The target is the glutaredoxin-dependent arsenate reductase from Bacteroidota, and the binder is a nanobody, numbered sequentially along the chain shown.

Target sequence: MVVYHNPKCRKSRAGLEYVRKHDPSATVVEYIREGISPEEVKKLISMLGIRPVELVRTQEDYYRENLKDTHPSDEEWYHILAENPRLIRRPVVVSNGKAVIADPPEKAGIFFNNQ

Starting nanobody sequence: QVQLVESGGGLVQAGGSLRLSCAASGRTFGIDTYGWFRQAPGKEREIVGAIFEKTRSAYYADSVRGRVTISRDYAQNTVYLQMNSLKPEDTAVYYCAARLPGAKGLFTSPSSYAYWGQGTQVTVSS

A model of the two together, with the target as the first chain:
């Protein structure tokens, strides 16, 4: 189980805490500090089953100033998010080829109550 | 403070290949993106592709996807555009451009790029 985490984000910390109570061995990826590739963004979006714009924190100044009235293609989104990882909604919890945005944290409960 | 010099343009037959080079010099440490753009007669300048310095990944416009590759030589501070299966529609002046962190607008927009080369002509004959 992998948690894509921003330690400076309260919601990300809450989601990670929930996951670790159920799986203490869960690994953490600090994707802002470590970087994230467009291919990795594409994989997350695919596992989440969402459109790319649904992974975006639209309250960010970068979004409001540069993206709000645009219509990027999926491929453009993968690069935009990789270049601006602060835009990515977090935490993202990945297990066995499936993913959820654990906000609220209990959305990750599907990995602990589901076969 | 950043100079970009394109080379490698010329005349090539349809179906042929061509490799363009963009030599970058000056204060290049701050560049976050190198873009390749082209402008055909009577048309607006459009993106061909981009290479991102942070992720070392490349973007390609739909019109050229599968036919071009962008690569980076850090030792020579050079960006390459390899073009294969060239078509008459690829005839244009090709520009190398550099984008700074914090630039406004999409990386596909020419207006988000601070530095530009003078361009190199590519002509694809039928």
């Amino acid at each position: 189980m992998v948690v894509y985490h921003n330690p400076k984000c309260r919601k990300s910390r809450a989601g990670l805490e929930y996951v670790r109570k159920h799986d203490p061995s869960a690994t953490v990826v600090e994707y802002i500090r470590e970087g994230i590739s467009p291919e990795e963004v594409k994989k997350l979006i695919s596992m989440l089953g969402i459109r790319p714009v649904e992974l975006v924190r639209t309250q960010e100044d970068y979004y409001r100033e540069n993206l709000k009235d645009t219509h990027p293609s999926d491929e453009e989104w993968y690069h935009i998010l990789a270049e601006n990882p602060r835009l990515i909604r977090r935490p993202v919890v990945v297990s066995n080829g499936k993913a959820v945005i654990a906000d609220p944290p209990e959305k990750a409960g599907i990995f602990f109550n589901n076969q | 403070q950043v100079q970009l010099v394109e080379s490698g343009g010329g005349l090539v037959q349809a179906g042929g290949s061509l490799r363009l080079s963009c030599a970058a010099s000056g204060r290049t440490f701050g560049i976050d993106t190198y873009g390749w753009f082209r402008q055909a007669p009577g048309k607006e300048r459009e993106i061909v592709g981009a290479i991102f310095e942070k992720t070392r990944s490349a973007y390609y416009a739909d019109s050229v996807r599968g036919r071009v590759t962008i690569s980076r030589d850090y030792a020579q501070n050079t960006v390459y555009l390899q073009m294969n299966s060239l078509k008459p529609e690829d005839t244009a002046v090709y520009y190398c451009a550099a984008r700074l962190p914090g630039a406004k607008g999409l990386f596909t927009s020419p207006s988000s790029y601070a530095y530009w080369g003078q361009g190199t002509q590519v002509t694809v004959s039928s």

Every structure and every outcome below is computed: each verdict sums up how a structure prediction model sees the interface, and none is a laboratory measurement.

The first design paired two edits in CDR3, R99I and F107L, and the modelled interaction got much weaker. In the starting nanobody, Phe107 packed against the target's Glu76, His79 and Ile80, while Arg99 only just reached the target's Tyr62. With both edits in place, the model could not settle on a binding pose it trusted. Leucine is greasy but has no aromatic ring, which may have cost contact at position 107, though the pair can't be separated. The starting sequence remained the parent sequence.

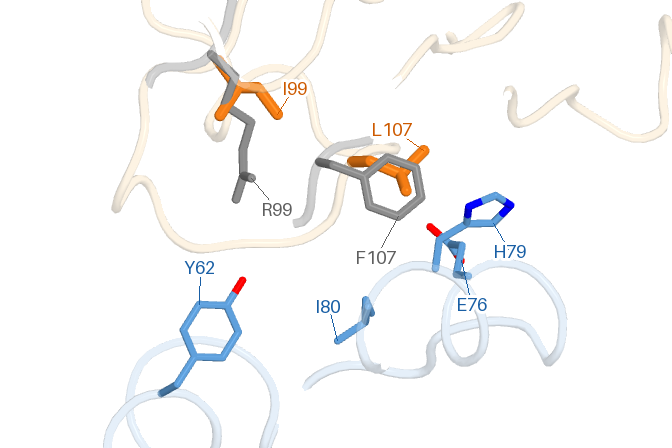
Close-up of R99I and F107L near the target's Tyr62, Glu76, His79 and Ile80, with the old side chains gray, the new ones orange and the target's residues blue. In every panel, a dashed line is a polar contact in that particular model; the text goes by what most predictions agree on, which may be fewer bonds.

G30S and I31T, neighbours in CDR1, came next. Together they made the modelled interaction stronger, and both were carried into the parent sequence. Neither the old residues nor the new ones held a steady contact with the target, so the contacts don't explain the gain. Both edits added a small polar hydroxyl group, but whether that mattered is an open question.

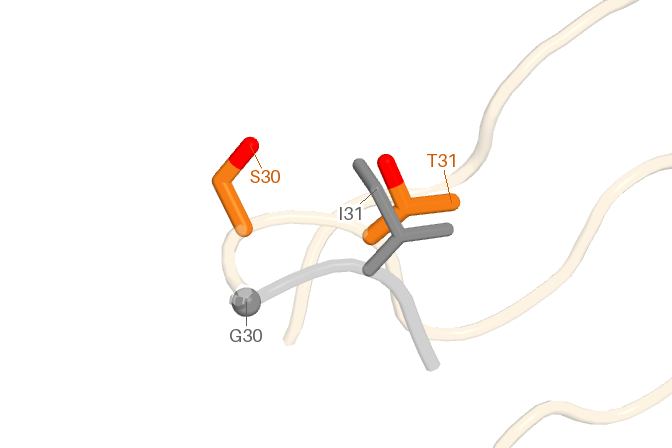
Close-up of G30S and I31T in CDR1, with no target residue near enough to be drawn.

The following design joined D32S in CDR1 to T108S in CDR3. Its modelled interaction was stronger again, and both edits were kept. Asp32 had sat close to the target's Glu83, two negative charges side by side, and the neutral Ser32 probably eased that repulsion. At position 108, threonine had packed on the target's Glu76, whereas serine formed a hydrogen bond to it. Tyr59 lost its own hydrogen bond to Glu76 in the process. How much each edit contributed is unknown.

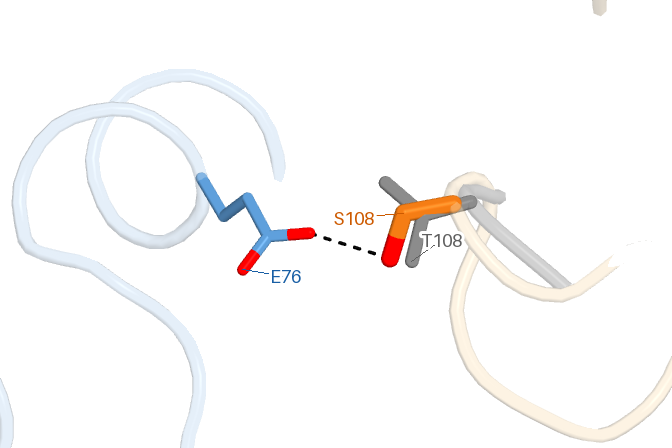
Close-up of T108S beside the target's Glu76.

P101I and G105L, both in CDR3, were then tried on that parent, and the modelled interaction got weaker. Pro101 had no steady contact before or after. Gly105 had made a hydrogen bond through its backbone to the target's Asn66, and Leu105 was left with only slight contact there. Arg99 gained a salt bridge with the target's Glu83, but Lys54 and Thr55 in CDR2 lost hydrogen bonds at that same residue. The new contacts perhaps did not repay the lost ones. The parent sequence was unchanged.

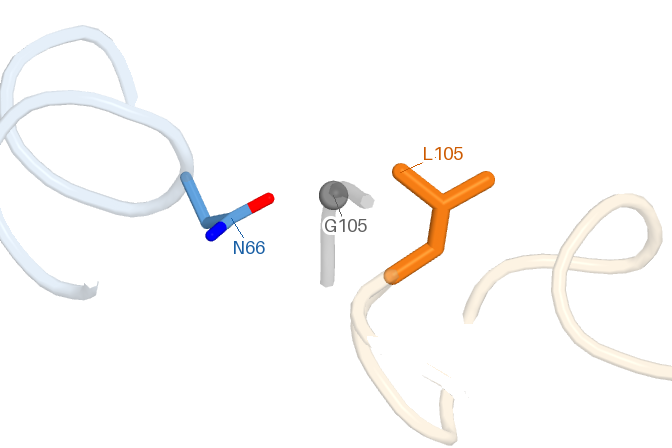
Close-up of G105L, made together with P101I, beside the target's Asn66.

G105L returned in a design with T33A in CDR1 and L100K in CDR3, and again the modelled interaction weakened. This time Leu105 kept the backbone hydrogen bond to Asn66. Positions 33 and 100 had no steady contact with the target in either version, so the contacts offer no reason for the decline. None of the three edits was adopted.

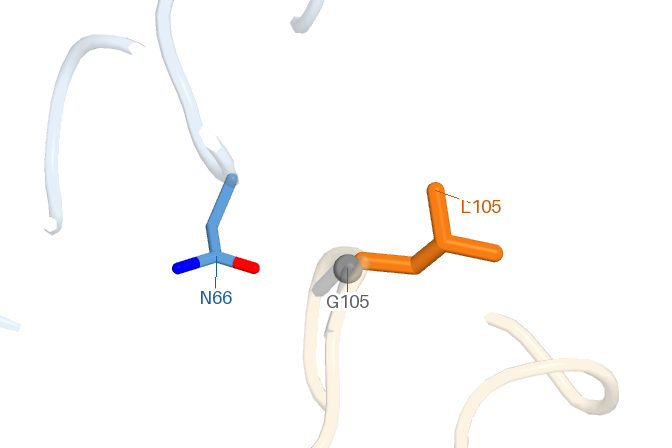
Close-up of G105L, made together with T33A and L100K, beside the target's Asn66.

Another design set G105L alongside F29S in CDR1. The modelled interaction became much weaker, and the parent sequence stood. Phe29 had not been touching the target, so any harm from its loss would have been indirect; swapping a large aromatic residue for a small polar one may have disturbed the nanobody's own loop. The backbone bond from position 105 to Asn66 disappeared, as did the hydrogen bond between Thr55 and the target's Glu83.

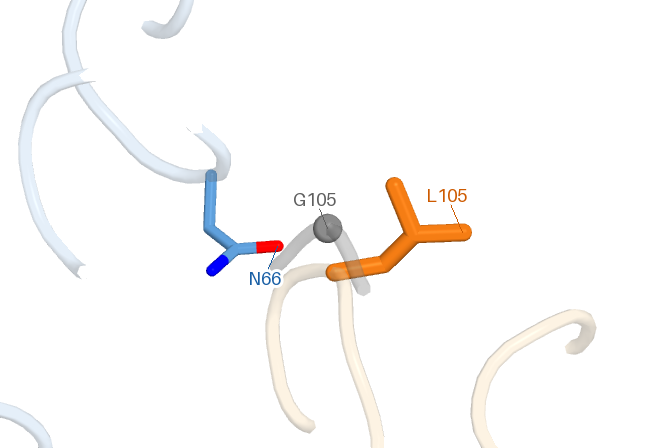
Close-up of G105L, made together with F29S, beside the target's Asn66.

Two CDR2 edits, T55A and Y59R, made up the design after that, and it came out much weaker in the model, with no trustworthy pose. Thr55 had packed on the target's Pro38 and Ala82 and hydrogen-bonded to Glu83. Tyr59 had lain against Glu75, Glu76 and His79. Arginine's positive charge might seem welcome beside two glutamates, but it evidently did not rescue this pair, perhaps because the aromatic ring was gone. Both edits were dropped.

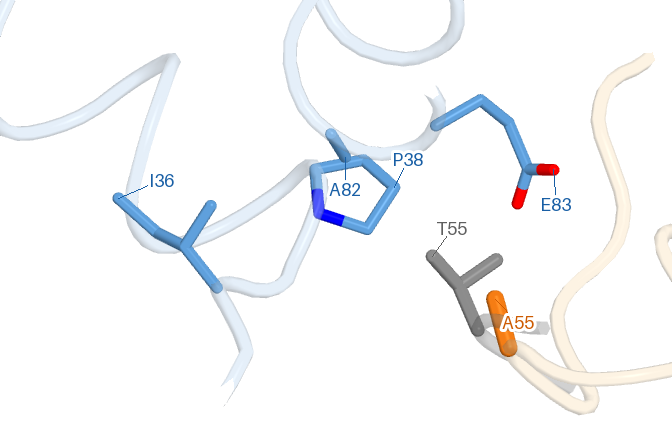
Close-up of T55A near the target's Ile36, Pro38, Ala82 and Glu83, with the variant laid onto the earlier design's pose.

K54V in CDR2 was combined with G105D in CDR3, and the modelled interaction got weaker, leaving the parent sequence as it was. Lys54 had used its side chain to hydrogen-bond to the backbone of the target's Glu83. Val54 still packed on Glu83 but, being nonpolar, could not replace that bond. Asp105 lost the backbone bond to Asn66, and the nearby salt bridge between Lys104 and the target's Glu65 went too.

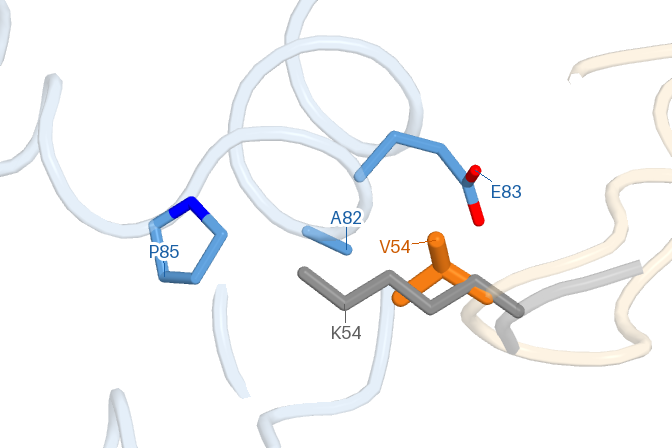
Close-up of K54V near the target's Ala82, Glu83 and Pro85.

A triple edit followed: F52R in CDR2 with G105A and L106R in CDR3. It was much weaker by prediction, and again no dependable pose emerged. Phe52 had packed on the target's His79 and Glu83, and Leu106 on Thr70. Replacing two greasy side chains with charged ones probably stripped out packing that the interface relied on, although the trio can't be untangled. The parent sequence did not change.

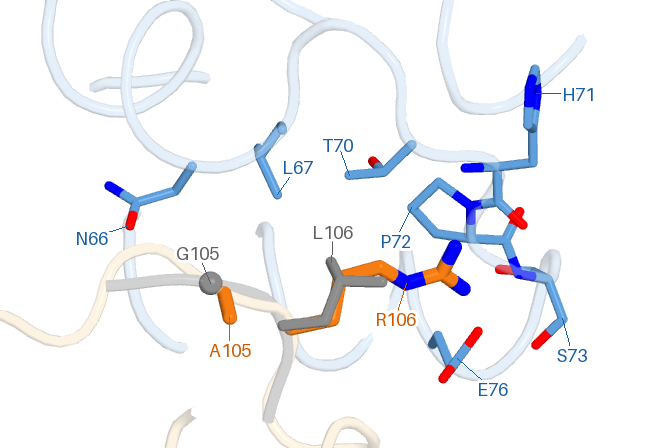
Close-up of G105A and L106R near the target's Asn66, Leu67, Thr70 and Glu76, with the variant laid onto the earlier design's pose.

Position 59 was revisited with Y59T, joined by A103S in CDR3. The modelled interaction was much weaker, and neither edit was retained. Thr59 still packed on the target's His79 but no longer on Glu75 or Glu76, as might be expected of a much smaller side chain. Neighbouring contacts went as well, including the backbone bond from Ala58 to His79 and Arg65's packing on Glu75. Position 103 only grazed Asn66 either way.

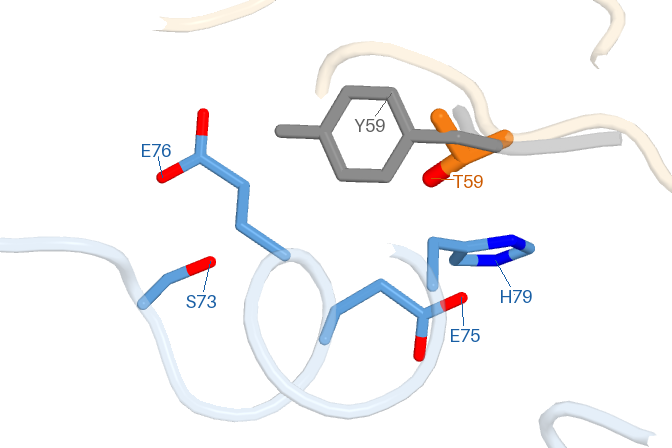
Close-up of Y59T near the target's Glu75, Glu76 and His79.

T55I and G105N formed another pair, and the modelled interaction got weaker. Ile55 still packed on the target's Pro38 and Ala82, but both hydrogen bonds to Glu83, one from the side chain and one from the backbone, were lost. Isoleucine has no hydroxyl group, which fits the loss of the first. Asn105 kept the backbone bond to Asn66. The parent sequence carried on unaltered.

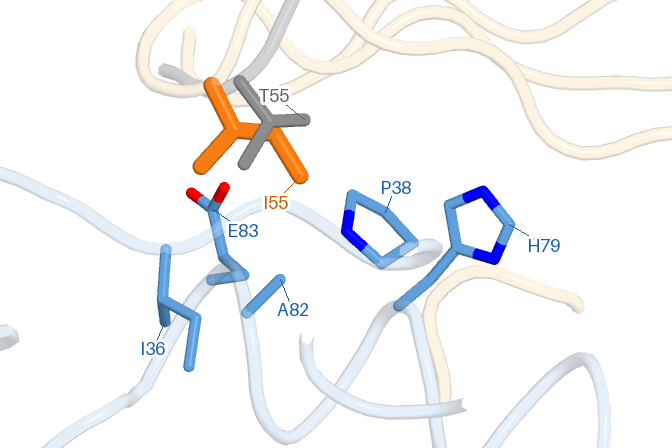
Close-up of T55I near the target's Pro38, His79, Ala82 and Glu83.

The next design held A58T in CDR2 plus G105L and S111N in CDR3. It too was weaker in the model, so its edits were set aside. Thr58 and Leu105 preserved their backbone bonds, to the target's His79 and Asn66 respectively, and position 111 had no steady contact. The losses fell on neighbours: Lys54 and Thr55 gave up hydrogen bonds at Glu83. The bulkier Thr58 may have shifted them, but that is only a guess.

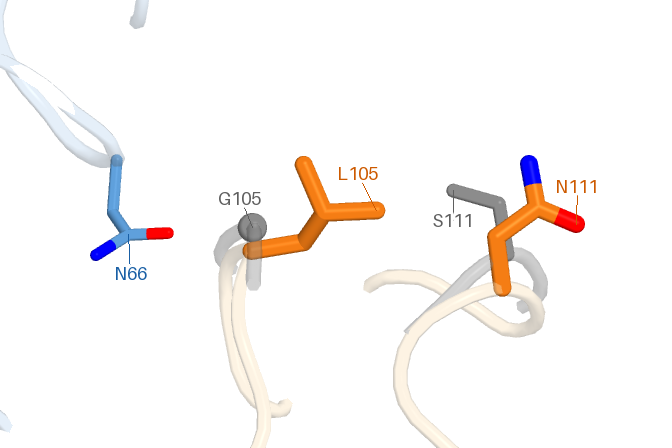
Close-up of G105L and S111N, with the target's Asn66 drawn.

K54R and T55R put two arginines side by side in CDR2, and the modelled interaction weakened. Arg54 hydrogen-bonded to the backbone of the target's Ile32 instead of Glu83, while packing on Glu83 and Pro85. Arg55 packed on Gly35 and Ile36, giving up Thr55's contacts with Pro38, Ala82 and Glu83. These longer side chains probably suited the existing fit poorly. The parent sequence stayed put.

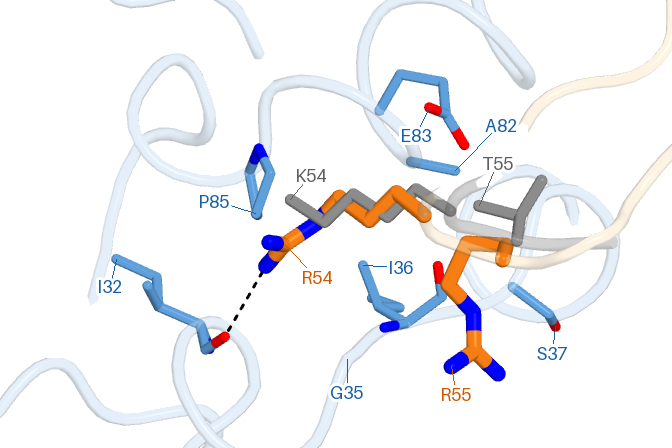
Close-up of K54R and T55R near the target's Ile32, Ile36, Ala82, Glu83 and Pro85.

P101I, G102P and G105L, all in CDR3, were then made together. The modelled interaction got stronger, and all three joined the parent sequence. P101I and G105L had already been tried as a pair on this same parent and had weakened it, so G102P made the difference in their company. Pro102 did not touch the target; proline's stiffness may have steadied the loop. Leu105 kept the backbone bond to Asn66, Arg99 gained a salt bridge with Glu83, and Leu106 packed on Ile80. Thr55's hydrogen bond to Glu83 and Lys104's salt bridge with Glu65 were lost.

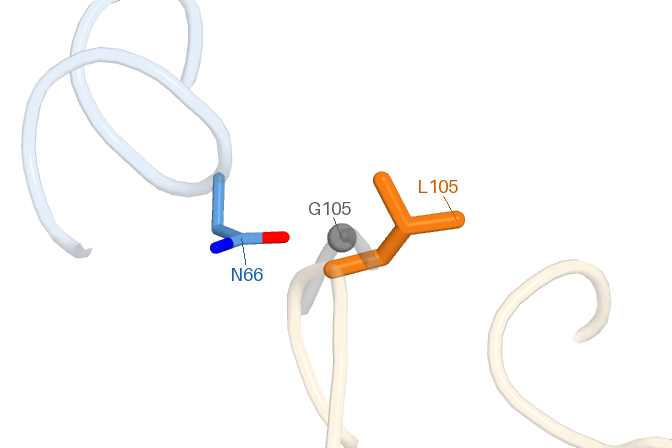
Close-up of G105L, made together with P101I and G102P, beside the target's Asn66.

On this updated parent, A58T was paired with L106I, and the modelled interaction got weaker. Thr58 held the backbone bond to His79. Ile106 still packed on the target's Pro72 and Ile80 but not on Thr70, perhaps because its branched shape fits differently from leucine's. Lys54 also lost its bond to the backbone of Glu83. Neither edit was taken up.

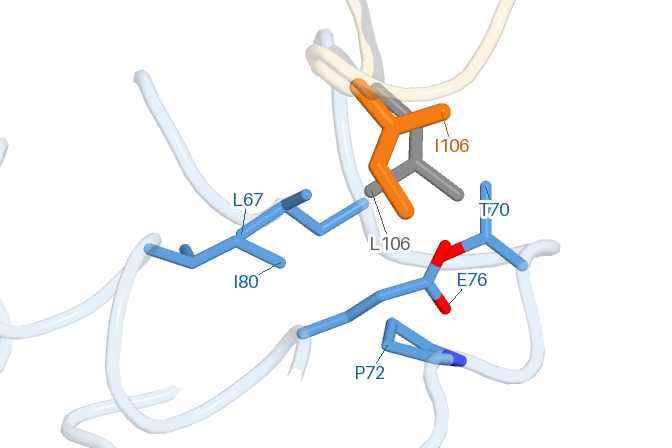
Close-up of L106I near the target's Leu67, Thr70, Pro72 and Ile80.

A58T appeared once more, with R99K and L105P in CDR3, and the modelled interaction was weaker. Lys99 made no steady contact where Arg99 had formed a salt bridge with Glu83; both are positively charged, so charge alone was evidently not enough. Pro105 packed on the target's Tyr62, Asn66 and Leu67 but lost the backbone bond to Asn66. Arg65 also let go of Glu75. The parent sequence was left as it stood.

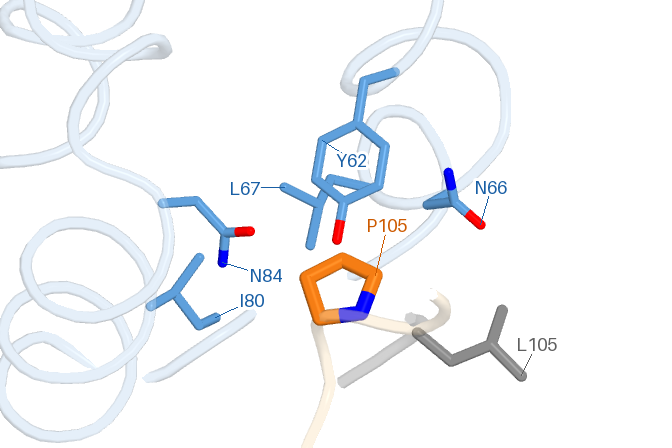
Close-up of L105P near the target's Tyr62, Asn66 and Leu67, with the old binder laid onto the new pose.

The best design overall was therefore the parent carrying G30S, I31T, D32S, P101I, G102P, G105L and T108S. Its modelled interaction was much stronger than the starting nanobody's, and the predicted interface was confident.

Final nanobody sequence: QVQLVESGGGLVQAGGSLRLSCAASGRTFSTSTYGWFRQAPGKEREIVGAIFEKTRSAYYADSVRGRVTISRDYAQNTVYLQMNSLKPEDTAVYYCAARLIPAKLLFSSPSSYAYWGQGTQVTVSS

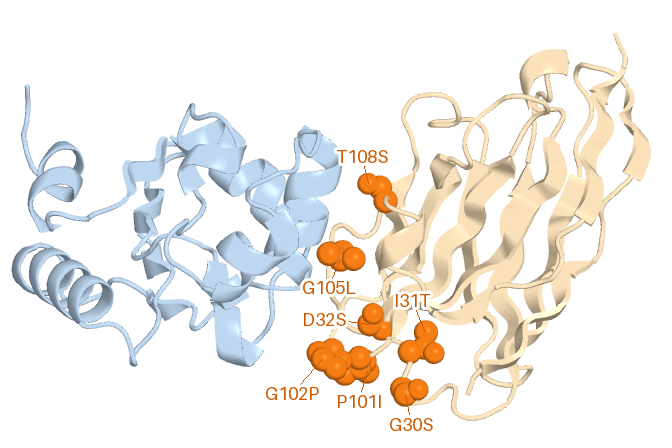
The whole final complex, with the target pale blue, the binder pale orange and the side chains that differ from the start shown as orange spheres.

What the predictions favor is a binder that lays greasy and aromatic side chains over the target's His79 and Ile80 while meeting the surrounding glutamates with hydrogen bonds or positive charge. Tyr59 looks most important: threonine and arginine both came with large declines, though each had a companion edit. Phe52, Leu106 and Phe107 seem best left greasy, and at 106 even isoleucine accompanied a loss.

Around Glu83, the predictions favor Lys54, a small Thr55 and Arg99. No substitute tried at these positions helped, though none was tested alone. Thr55's hydrogen bond to Glu83 is not essential, since the best design lacks it. Ala58 is also better left alone: threonine kept its backbone bond, yet every design containing it weakened.

Position 105 should keep its backbone bond to Asn66, but that bond guarantees nothing, as several weaker designs had it. Leucine there succeeded only alongside Pro102. Serine at 108 suits Glu76, with the caution that it arrived together with D32S. Negative charge facing this acidic surface is best avoided, as are large changes to the side chains that pack on His79.